# Nanobody substitutions at the surface of a TetR/AcrR regulator

The site on this target, a TetR/AcrR family transcriptional regulator from Actinomycetes, poses a mixed chemical problem. Arginines on a helix lie near acidic residues, nonpolar side chains and accessible backbone at the end of the chain. A binder has to cover the nonpolar surface while accommodating the charged and polar groups around it.

Target sequence: MPKGVTKRRPRTRAALLRAALATFAAHGFHASTIEQICEAAGYTRGAFYSNFGSKDELFLALFDDHSARIVSRIAELIDAATAEEFTLQDVADALSDIEPAERDWYLVSTEFTLHAIRNPHAARALAEHDARLRAEIARGLREQLTRAGRALTVDADELARLLIAIREGGLAQSYVEPDRLPPGRLERRFLVPLLTALTTDLG

Starting nanobody (VHH): DVQLQESGGGLVQAGGSLRLSCAASGSVDGFLAMGWWRQAPGKEREFVARIFSDGRIKLADSVKGRFTISIDSAENTLALQMNRLKPEDTAVYYCFAYREHLYWGQGTQVTVSS

The predicted pose of the binder on its target:
Amino acid sequence: MPKGVTKRRPRTRAALLRAALATFAAHGFHASTIEQICEAAGYTRGAFYSNFGSKDELFLALFDDHSARIVSRIAELIDAATAEEFTLQDVADALSDIEPAERDWYLVSTEFTLHAIRNPHAARALAEHDARLRAEIARGLREQLTRAGRALTVDADELARLLIAIREGGLAQSYVEPDRLPPGRLERRFLVPLLTALTTDLG
Amino acid sequence: DVQLQESGGGLVQAGGSLRLSCAASGSVDGFLAMGWWRQAPGKEREFVARIFSDGRIKLADSVKGRFTISIDSAENTLALQMNRLKPEDTAVYYCFAYREHLYWGQGTQVTVSS
Repeated sequence: MPKGVTKRRPRTRAALLRAALATFAAHGFHASTIEQICEAAGYTRGAFYSNFGSKDELFLALFDDHSARIVSRIAELIDAATAEEFTLQDVADALSDIEPAERDWYLVSTEFTLHAIRNPHAARALAEHDARLRAEIARGLREQLTRAGRALTVDADELARLLIAIREGGLAQSYVEPDRLPPGRLERRFLVPLLTALTTDLG
Repeated sequence: DVQLQESGGGLVQAGGSLRLSCAASGSVDGFLAMGWWRQAPGKEREFVARIFSDGRIKLADSVKGRFTISIDSAENTLALQMNRLKPEDTAVYYCFAYREHLYWGQGTQVTVSS
């Protein structure tokens, strides 16, 4: 049995995750305490430890939830594309969508990444979670680019790394100067030319 | 490494039919897309037909109504049925299959005499 699955309630876990994201975004990852998260969620430290062994584990669970949301959101946007012909622009538009809630996630995930750079155990754990998200993105890229009539000429895993780097780097700049660079603007401007250069026509 | 082997090319009179086959060394069900391009003498390669793993088909305007593309999972082959052939269909026909890379066959000659 996976740890925590048989004895925890989904409501409790979801409430702890929501409270954790808000608490980390407001106070910073290191300054936030388990007590603060529990108080915000309306649960005890006992309920917390029934679900998570540490703050690191809690963040990694947030990572998985956010990853699932990103993948699901991209799929929804692609499914909503009603054009007579599915195109490379449709793929690029889905990848360029940045929801307002992304800001809190950006702050927390960036702080955890800095923590992981300084802590080899956290780095290994983060790399494992990153690899799973990247595999999901790479699979989706191959499938949706093929649907758009394009075959990748580069490794899909490496393209997924590049797209994640562009998203993270763009958000860093956007959140510092949002009036000059709205979130997603770089992607909207450059993803189609980029994907065109990294693919070949299937007809 | 995937190998594609075309067969079924040859000489045919205008109005006739040919069926091209493309055998793959791996399972045809594992590809995201398979299809055909052709190249006539002195011309650029041109798209003919493709089929996606979900069954969606696209045909070039020049062959719609005359050509049919299909996958035979039992024979592990991609097929191109070419009916009402015209001299303009004369070309080397190349099979392709796409998975992690884009794979090409060696080509098979189709010659349509008037």

Residues are numbered sequentially along each chain, without an antibody numbering scheme. The structures are predictions, and every binding outcome is inferred from them rather than measured. Each step makes substitutions in the nanobody and is compared with the template, the best design up to that point.

## The surface around target Thr146 and Leu202

The first step is Leu32Ala/Tyr98Leu. Leu32, in CDR1, rests against target Arg142 and Thr146. Tyr98, in CDR3, covers target Thr146, Ala151 and Leu202 and hydrogen-bonds to the backbone of Leu152. The variant is predicted to bind more weakly. It has no reliable modelled pose, and although both substitutions remove nonpolar bulk, their effects cannot be separated.

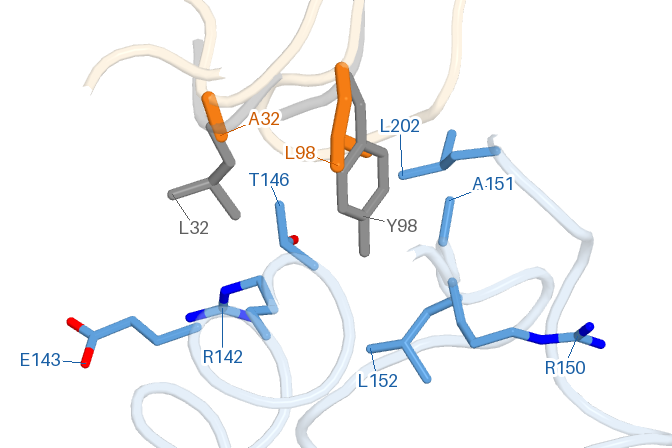
Leu32Ala/Tyr98Leu near target Arg142, Thr146, Ala151 and Leu202, with old side chains gray, new ones orange and target residues blue. In every panel, a dashed line is a polar contact in that particular model; some don't hold up in repeat predictions, and the text doesn't count them.

Arg50Gln/Phe96Leu changes a CDR2 residue and a CDR3 residue that both lie against target Leu202. Predicted affinity decreases. Leu96 maintains the contact, whereas Gln50 only grazes the leucine. Poorer coverage of Leu202 is a plausible cause, but either substitution could be responsible.

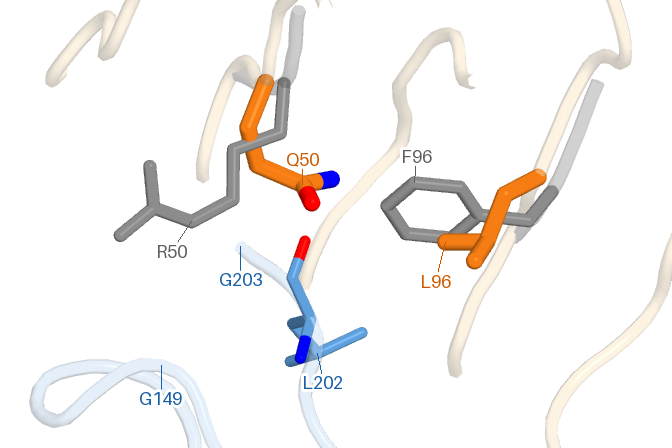
Arg50Gln/Phe96Leu beside target Gly149, Leu202 and Gly203.

Leu102Tyr alters a CDR3 residue in marginal contact with target Ala151, Thr200 and Leu202. This step is strongly disfavored by the calculation, which finds no dependable placement for the binder. The light original contacts do not explain so large an effect, although there may be too little room for a ring.

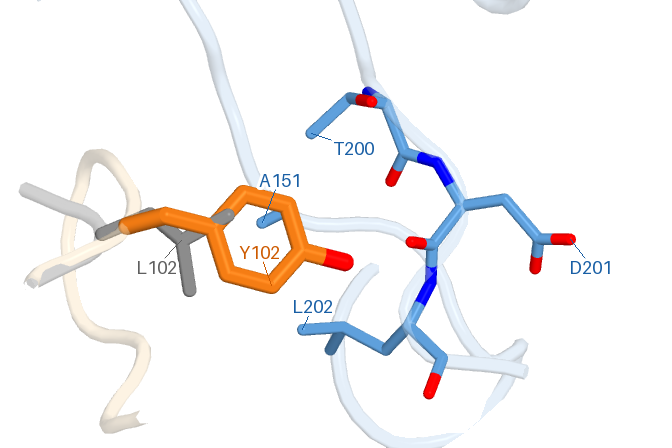
Leu102Tyr, overlaid on the template's pose, with target Ala151, Thr200, Asp201 and Leu202.

In CDR1, Ala33 just reaches target Thr146 and Leu202, and the next step is Ala33Tyr. The result is expected to be a much weaker binder. Its position on the target is uncertain. Alanine may suit this site because it leaves space for neighboring side chains to pack.

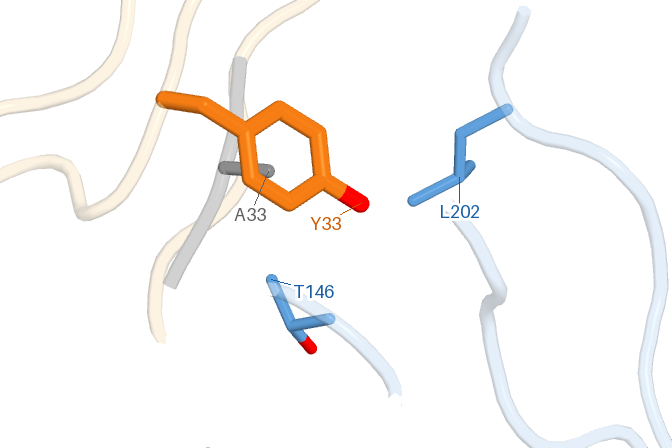
Ala33Tyr with target Thr146 and Leu202.

Tyr98Ser/Leu102Phe changes both the tyrosine that bonds to the backbone of target Leu152 and the leucine at the edge of target Ala151, Thr200 and Leu202. Predicted affinity decreases sharply, and no convincing complex emerges. Serine cannot span the surface that tyrosine covers, and phenylalanine may crowd position 102, as suspected for tyrosine there. The starting design remains the template.

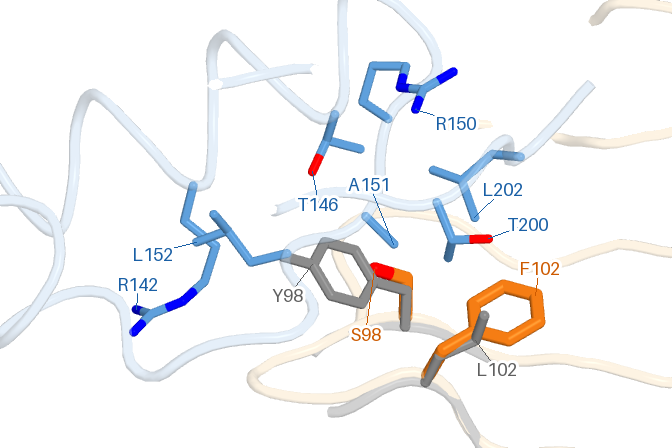
Lys-free substitutions Tyr98Ser/Leu102Phe, overlaid on the template's pose, near target Thr146, Ala151, Leu152, Thr200 and Leu202.

## The target's chain end and arginine-bearing helix

Lys58Thr replaces a CDR2 lysine that forms a salt bridge with target Glu85, lies against Gly203 and hydrogen-bonds to its backbone. The variant is predicted to bind far more weakly. No pose is well supported. Threonine is short and neutral, so it probably cannot substitute for the reach and charge of lysine.

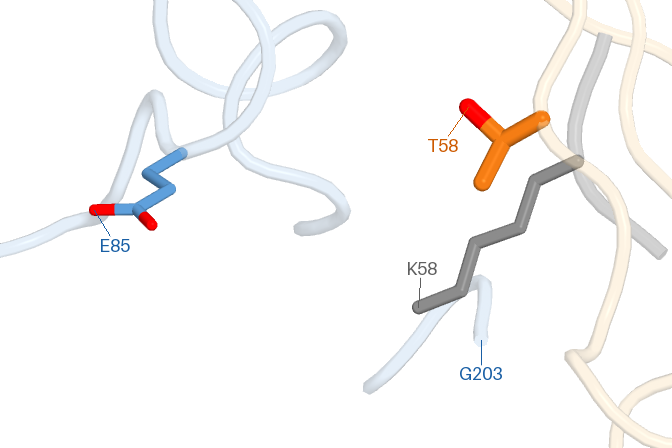
Lys58Thr with target Glu85 and Gly203.

Arg56Trp, also in CDR2, replaces an arginine that presses against target Arg147, bringing like charges together. This substitution is favored by the calculation and enters the template. Trp56 itself only brushes target Thr82, but binder Asp54 gains a salt bridge with target Arg147, and framework Trp37 now contacts target Gly203. The benefit probably comes largely from relieving repulsion and freeing Arg147 to pair with an acid.

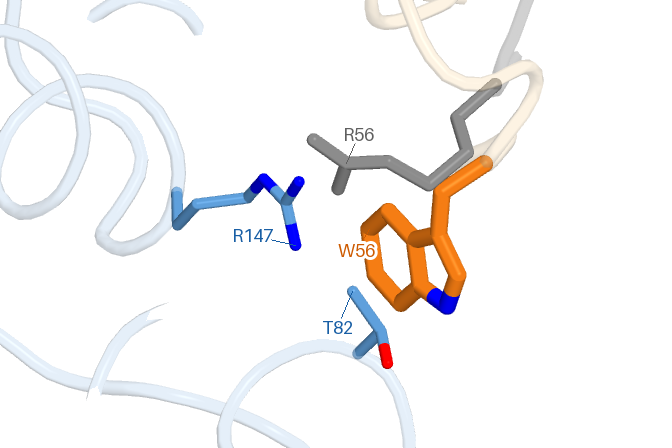
Arg56Trp with target Thr82 and Arg147.

In the new template, binder Arg50 hydrogen-bonds to the backbone of target Gly203. With Arg50Tyr, predicted affinity decreases greatly, and the binder has no trustworthy pose. A rigid phenol ring is probably a poor replacement for a long, flexible hydrogen-bond donor.

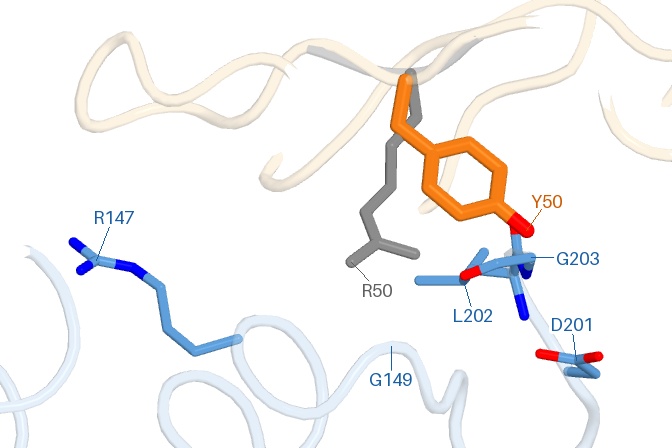
Arg50Tyr, overlaid on the template's pose, near target Arg147, Gly149, Leu202 and Gly203.

Tyr98Asp follows. At this stage the tyrosine hydrogen-bonds to target Arg142 and the Leu152 backbone, and packs against Arg142, Thr146, Ala151 and Leu202. The calculation strongly disfavors the variant and leaves its placement unresolved. Despite the nearby arginine, a short carboxylate appears unsuited to this largely nonpolar patch. As with leucine and serine, the ring is lost.

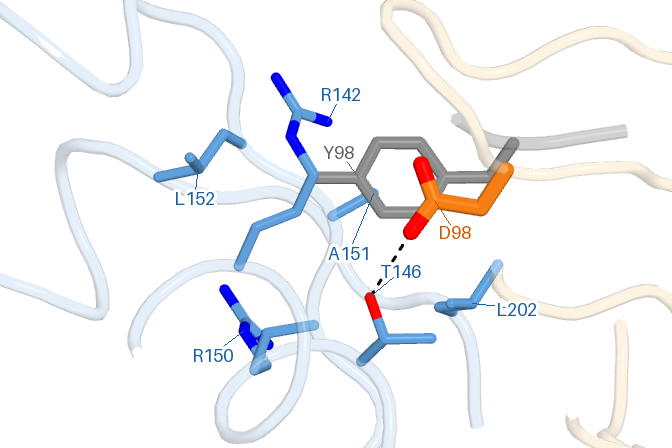
Tyr98Asp near target Arg142, Thr146, Ala151, Leu152 and Leu202.

Arg50Gln/Arg99Gln changes the residue bonded to the backbone of target Gly203, together with a CDR3 arginine whose own backbone bonds to target Arg142. A much weaker binder is expected, and the modelled complex is unreliable. Glutamine could in principle keep the backbone bond at position 99, which directs suspicion toward position 50, but this step does not isolate it.

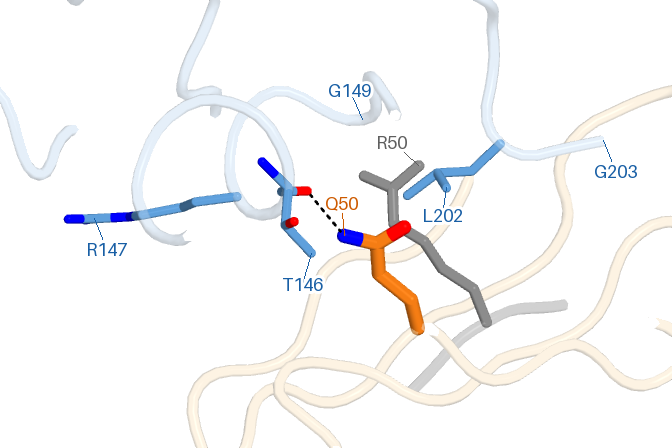
Arg50Gln near target Thr146, Arg147, Leu202 and Gly203.

## CDR contacts along target Arg142, Thr146 and Arg147

Phe52Asn replaces a CDR2 ring that lies on target Thr146 and Arg147. The variant is predicted to bind more tightly and becomes the template. Asn52 touches those residues only lightly, and binder Tyr98 no longer packs against target Arg142, so added contact does not explain the gain. A small polar side chain may simply be easier to accommodate beside the charged end of Arg147.

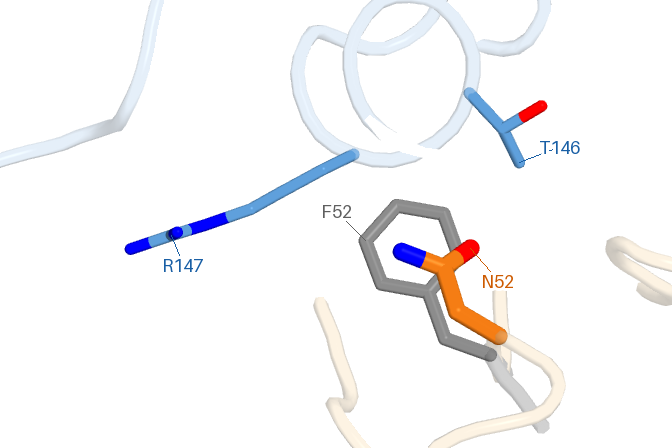
Phe52Asn with target Thr146 and Arg147.

The next step is Leu32Gln/Arg50Ser. Leu32 still rests on target Arg142 and Thr146, while Arg50 now lies against target Leu202 and hydrogen-bonds to the backbones of Thr146 and Gly203. Predicted affinity decreases substantially, with no credible pose. Serine is presumably too short to bridge the helix and the chain end, and glutamine makes a packing position polar. Either change could account for the loss.

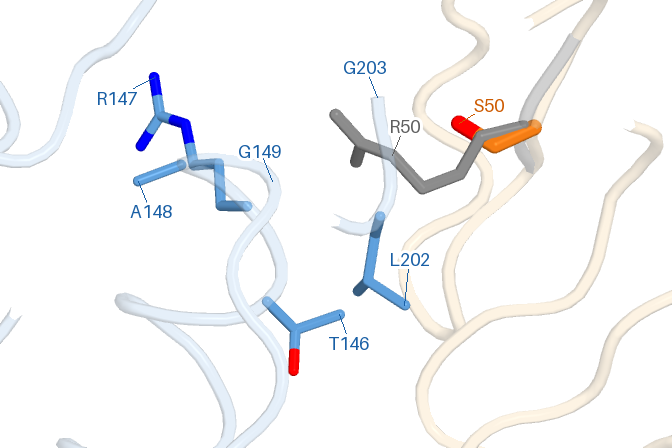
Arg50Ser, overlaid on the template's pose, near target Thr146, Arg147, Leu202 and Gly203.

Leu32Ile changes only the branching of the side chain that meets target Arg142 and Thr146. Predicted affinity is essentially unchanged, and the template keeps leucine. Ile32 makes the same contacts, suggesting that either aliphatic shape can cover this part of the helix.

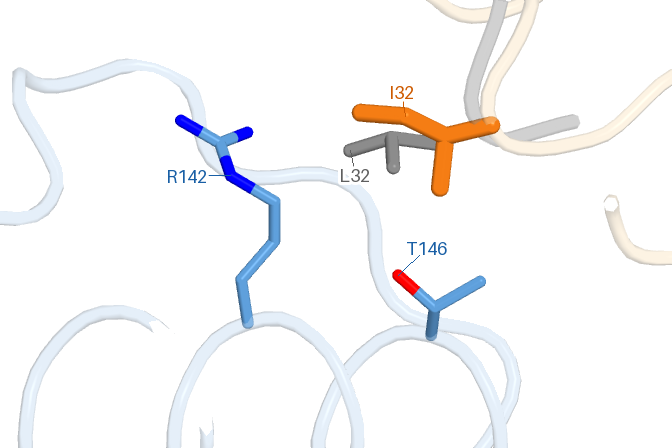
Leu32Ile with target Arg142 and Thr146.

Ala33Pro alters the adjacent residue, which has only glancing contact with target Thr146 and Leu202. This variant is predicted to bind much more weakly. Pro33 packs against Thr146, but binder Tyr98 loses its contact with target Leu202. Together with the tyrosine result, this suggests that extra bulk at position 33 disturbs neighboring packing. Proline may also distort the backbone.

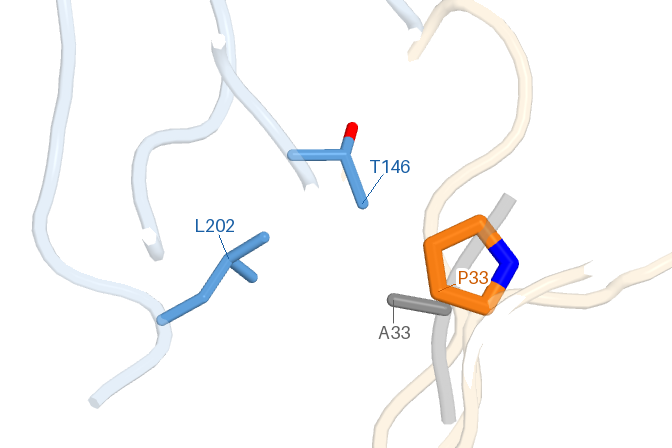
Ala33Pro with target Thr146 and Leu202.

Asn52Asp/Arg99Glu changes the asparagine that skims target Thr146 and Arg147, and the arginine whose backbone bonds to target Arg142. Predicted affinity increases, and both substitutions are carried forward. Asp52 forms a salt bridge with Arg147, while Glu99 keeps the backbone bond and adds a salt bridge with Arg142.

Charge complementarity is the likely reason, although neither acid can be credited separately. It apparently outweighs some costs: binder Arg50 now approaches target Arg147, binder Glu100 approaches the similarly charged target Asp155, and binder Leu102 loses packing against target Leu202.

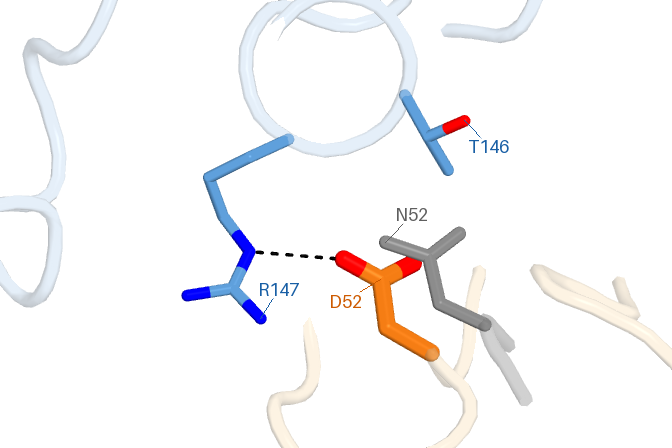
Asn52Asp with target Thr146 and Arg147.

## Aromatic side chains in CDR3 and CDR2

Tyr98Phe removes the hydroxyl from the residue that covers target Thr146, Ala151 and Leu202 and bonds to the Leu152 backbone. The substitution is disfavored by the calculation. Phe98 retains Ala151 and Leu202 but loses Thr146 and the hydrogen bond. Binder Leu102 regains target Leu202 as binder Arg50 leaves it, and the like-charge approaches of Arg50 and Glu100 disappear. These shifts evidently do not compensate, suggesting that the hydroxyl helps anchor the ring.

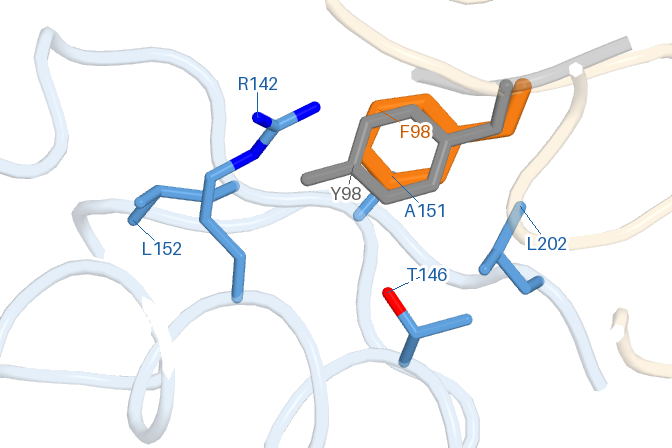
Tyr98Phe near target Thr146, Ala151, Leu152 and Leu202.

Trp56Gln replaces the tryptophan, which in the current template lies against target Arg147. The variant is expected to be a weaker binder. Gln56 makes no persistent target contact, and binder Asp52 and Asp54 both lose their salt bridges with Arg147. Binder Lys58 gains a bond to the target Gly203 backbone, Leu102 packs against target Leu202, and Arg50 is no longer close to Arg147. Since glutamine is also neutral, tryptophan seems to do more than remove a positive charge: its ring may hold Arg147 where the acids can reach it.

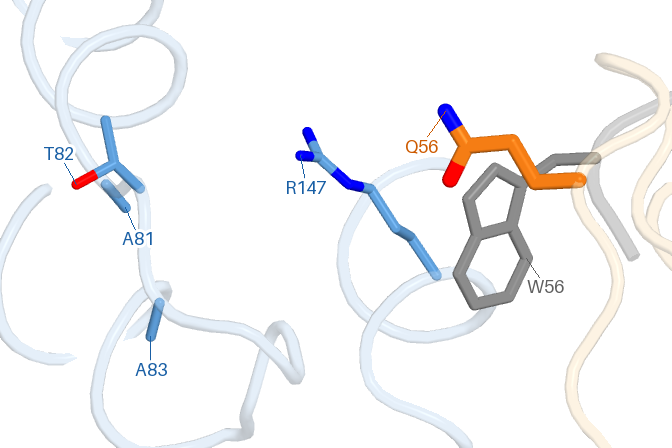
Trp56Gln near target Ala81, Thr82, Ala83 and Arg147.

## What the predictions favor at this site

The best design carries Phe52Asp/Arg56Trp/Arg99Glu relative to the start. It is predicted to bind far more tightly than the starting nanobody, and its interface is modelled with confidence.

Final nanobody: DVQLQESGGGLVQAGGSLRLSCAASGSVDGFLAMGWWRQAPGKEREFVARIDSDGWIKLADSVKGRFTISIDSAENTLALQMNRLKPEDTAVYYCFAYEEHLYWGQGTQVTVSS

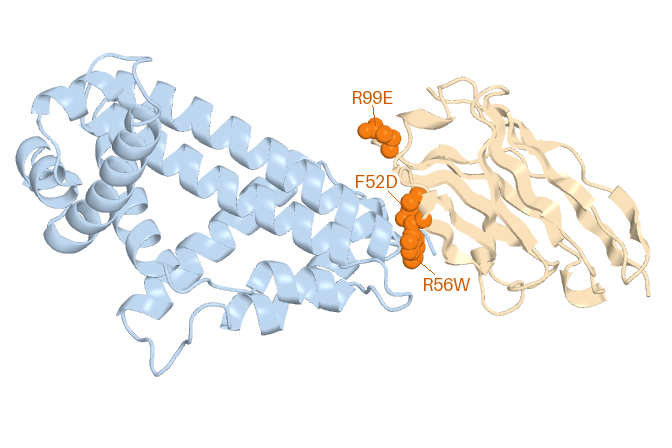
The whole final complex, with the target pale blue, the binder pale orange and side chains that differ from the start as orange spheres.

Facing the target's arginines, the predictions favor acids and an uncharged ring. Binder Asp52 and Asp54 pair with target Arg147, Trp56 lies against it, and Glu99 pairs with target Arg142. Leucine or isoleucine suits binder position 32 along the same helix.

At the chain end, the models favor enclosing target Leu202 with binder Trp37, Arg50, Phe96 and Tyr98. Tyr98 appears to need both its ring and its hydroxyl. Arg50 reaches the backbones of target Thr146, Arg147 and Gly203, and every variant replacing it is disfavored, despite its proximity to Arg147. Binder Phe47 and Lys58 cover target Gly203, and lysine is preferred over threonine at 58. Framework Lys64 pairs with target Glu84, though that position is untested.

The calculations argue against arginine or glutamine at binder position 56, phenylalanine at 52, bulk or proline at 33, and aromatic rings at 102. They favor negative charge directed at the target's arginines, with the packing and backbone hydrogen bonds around target Leu202 preserved.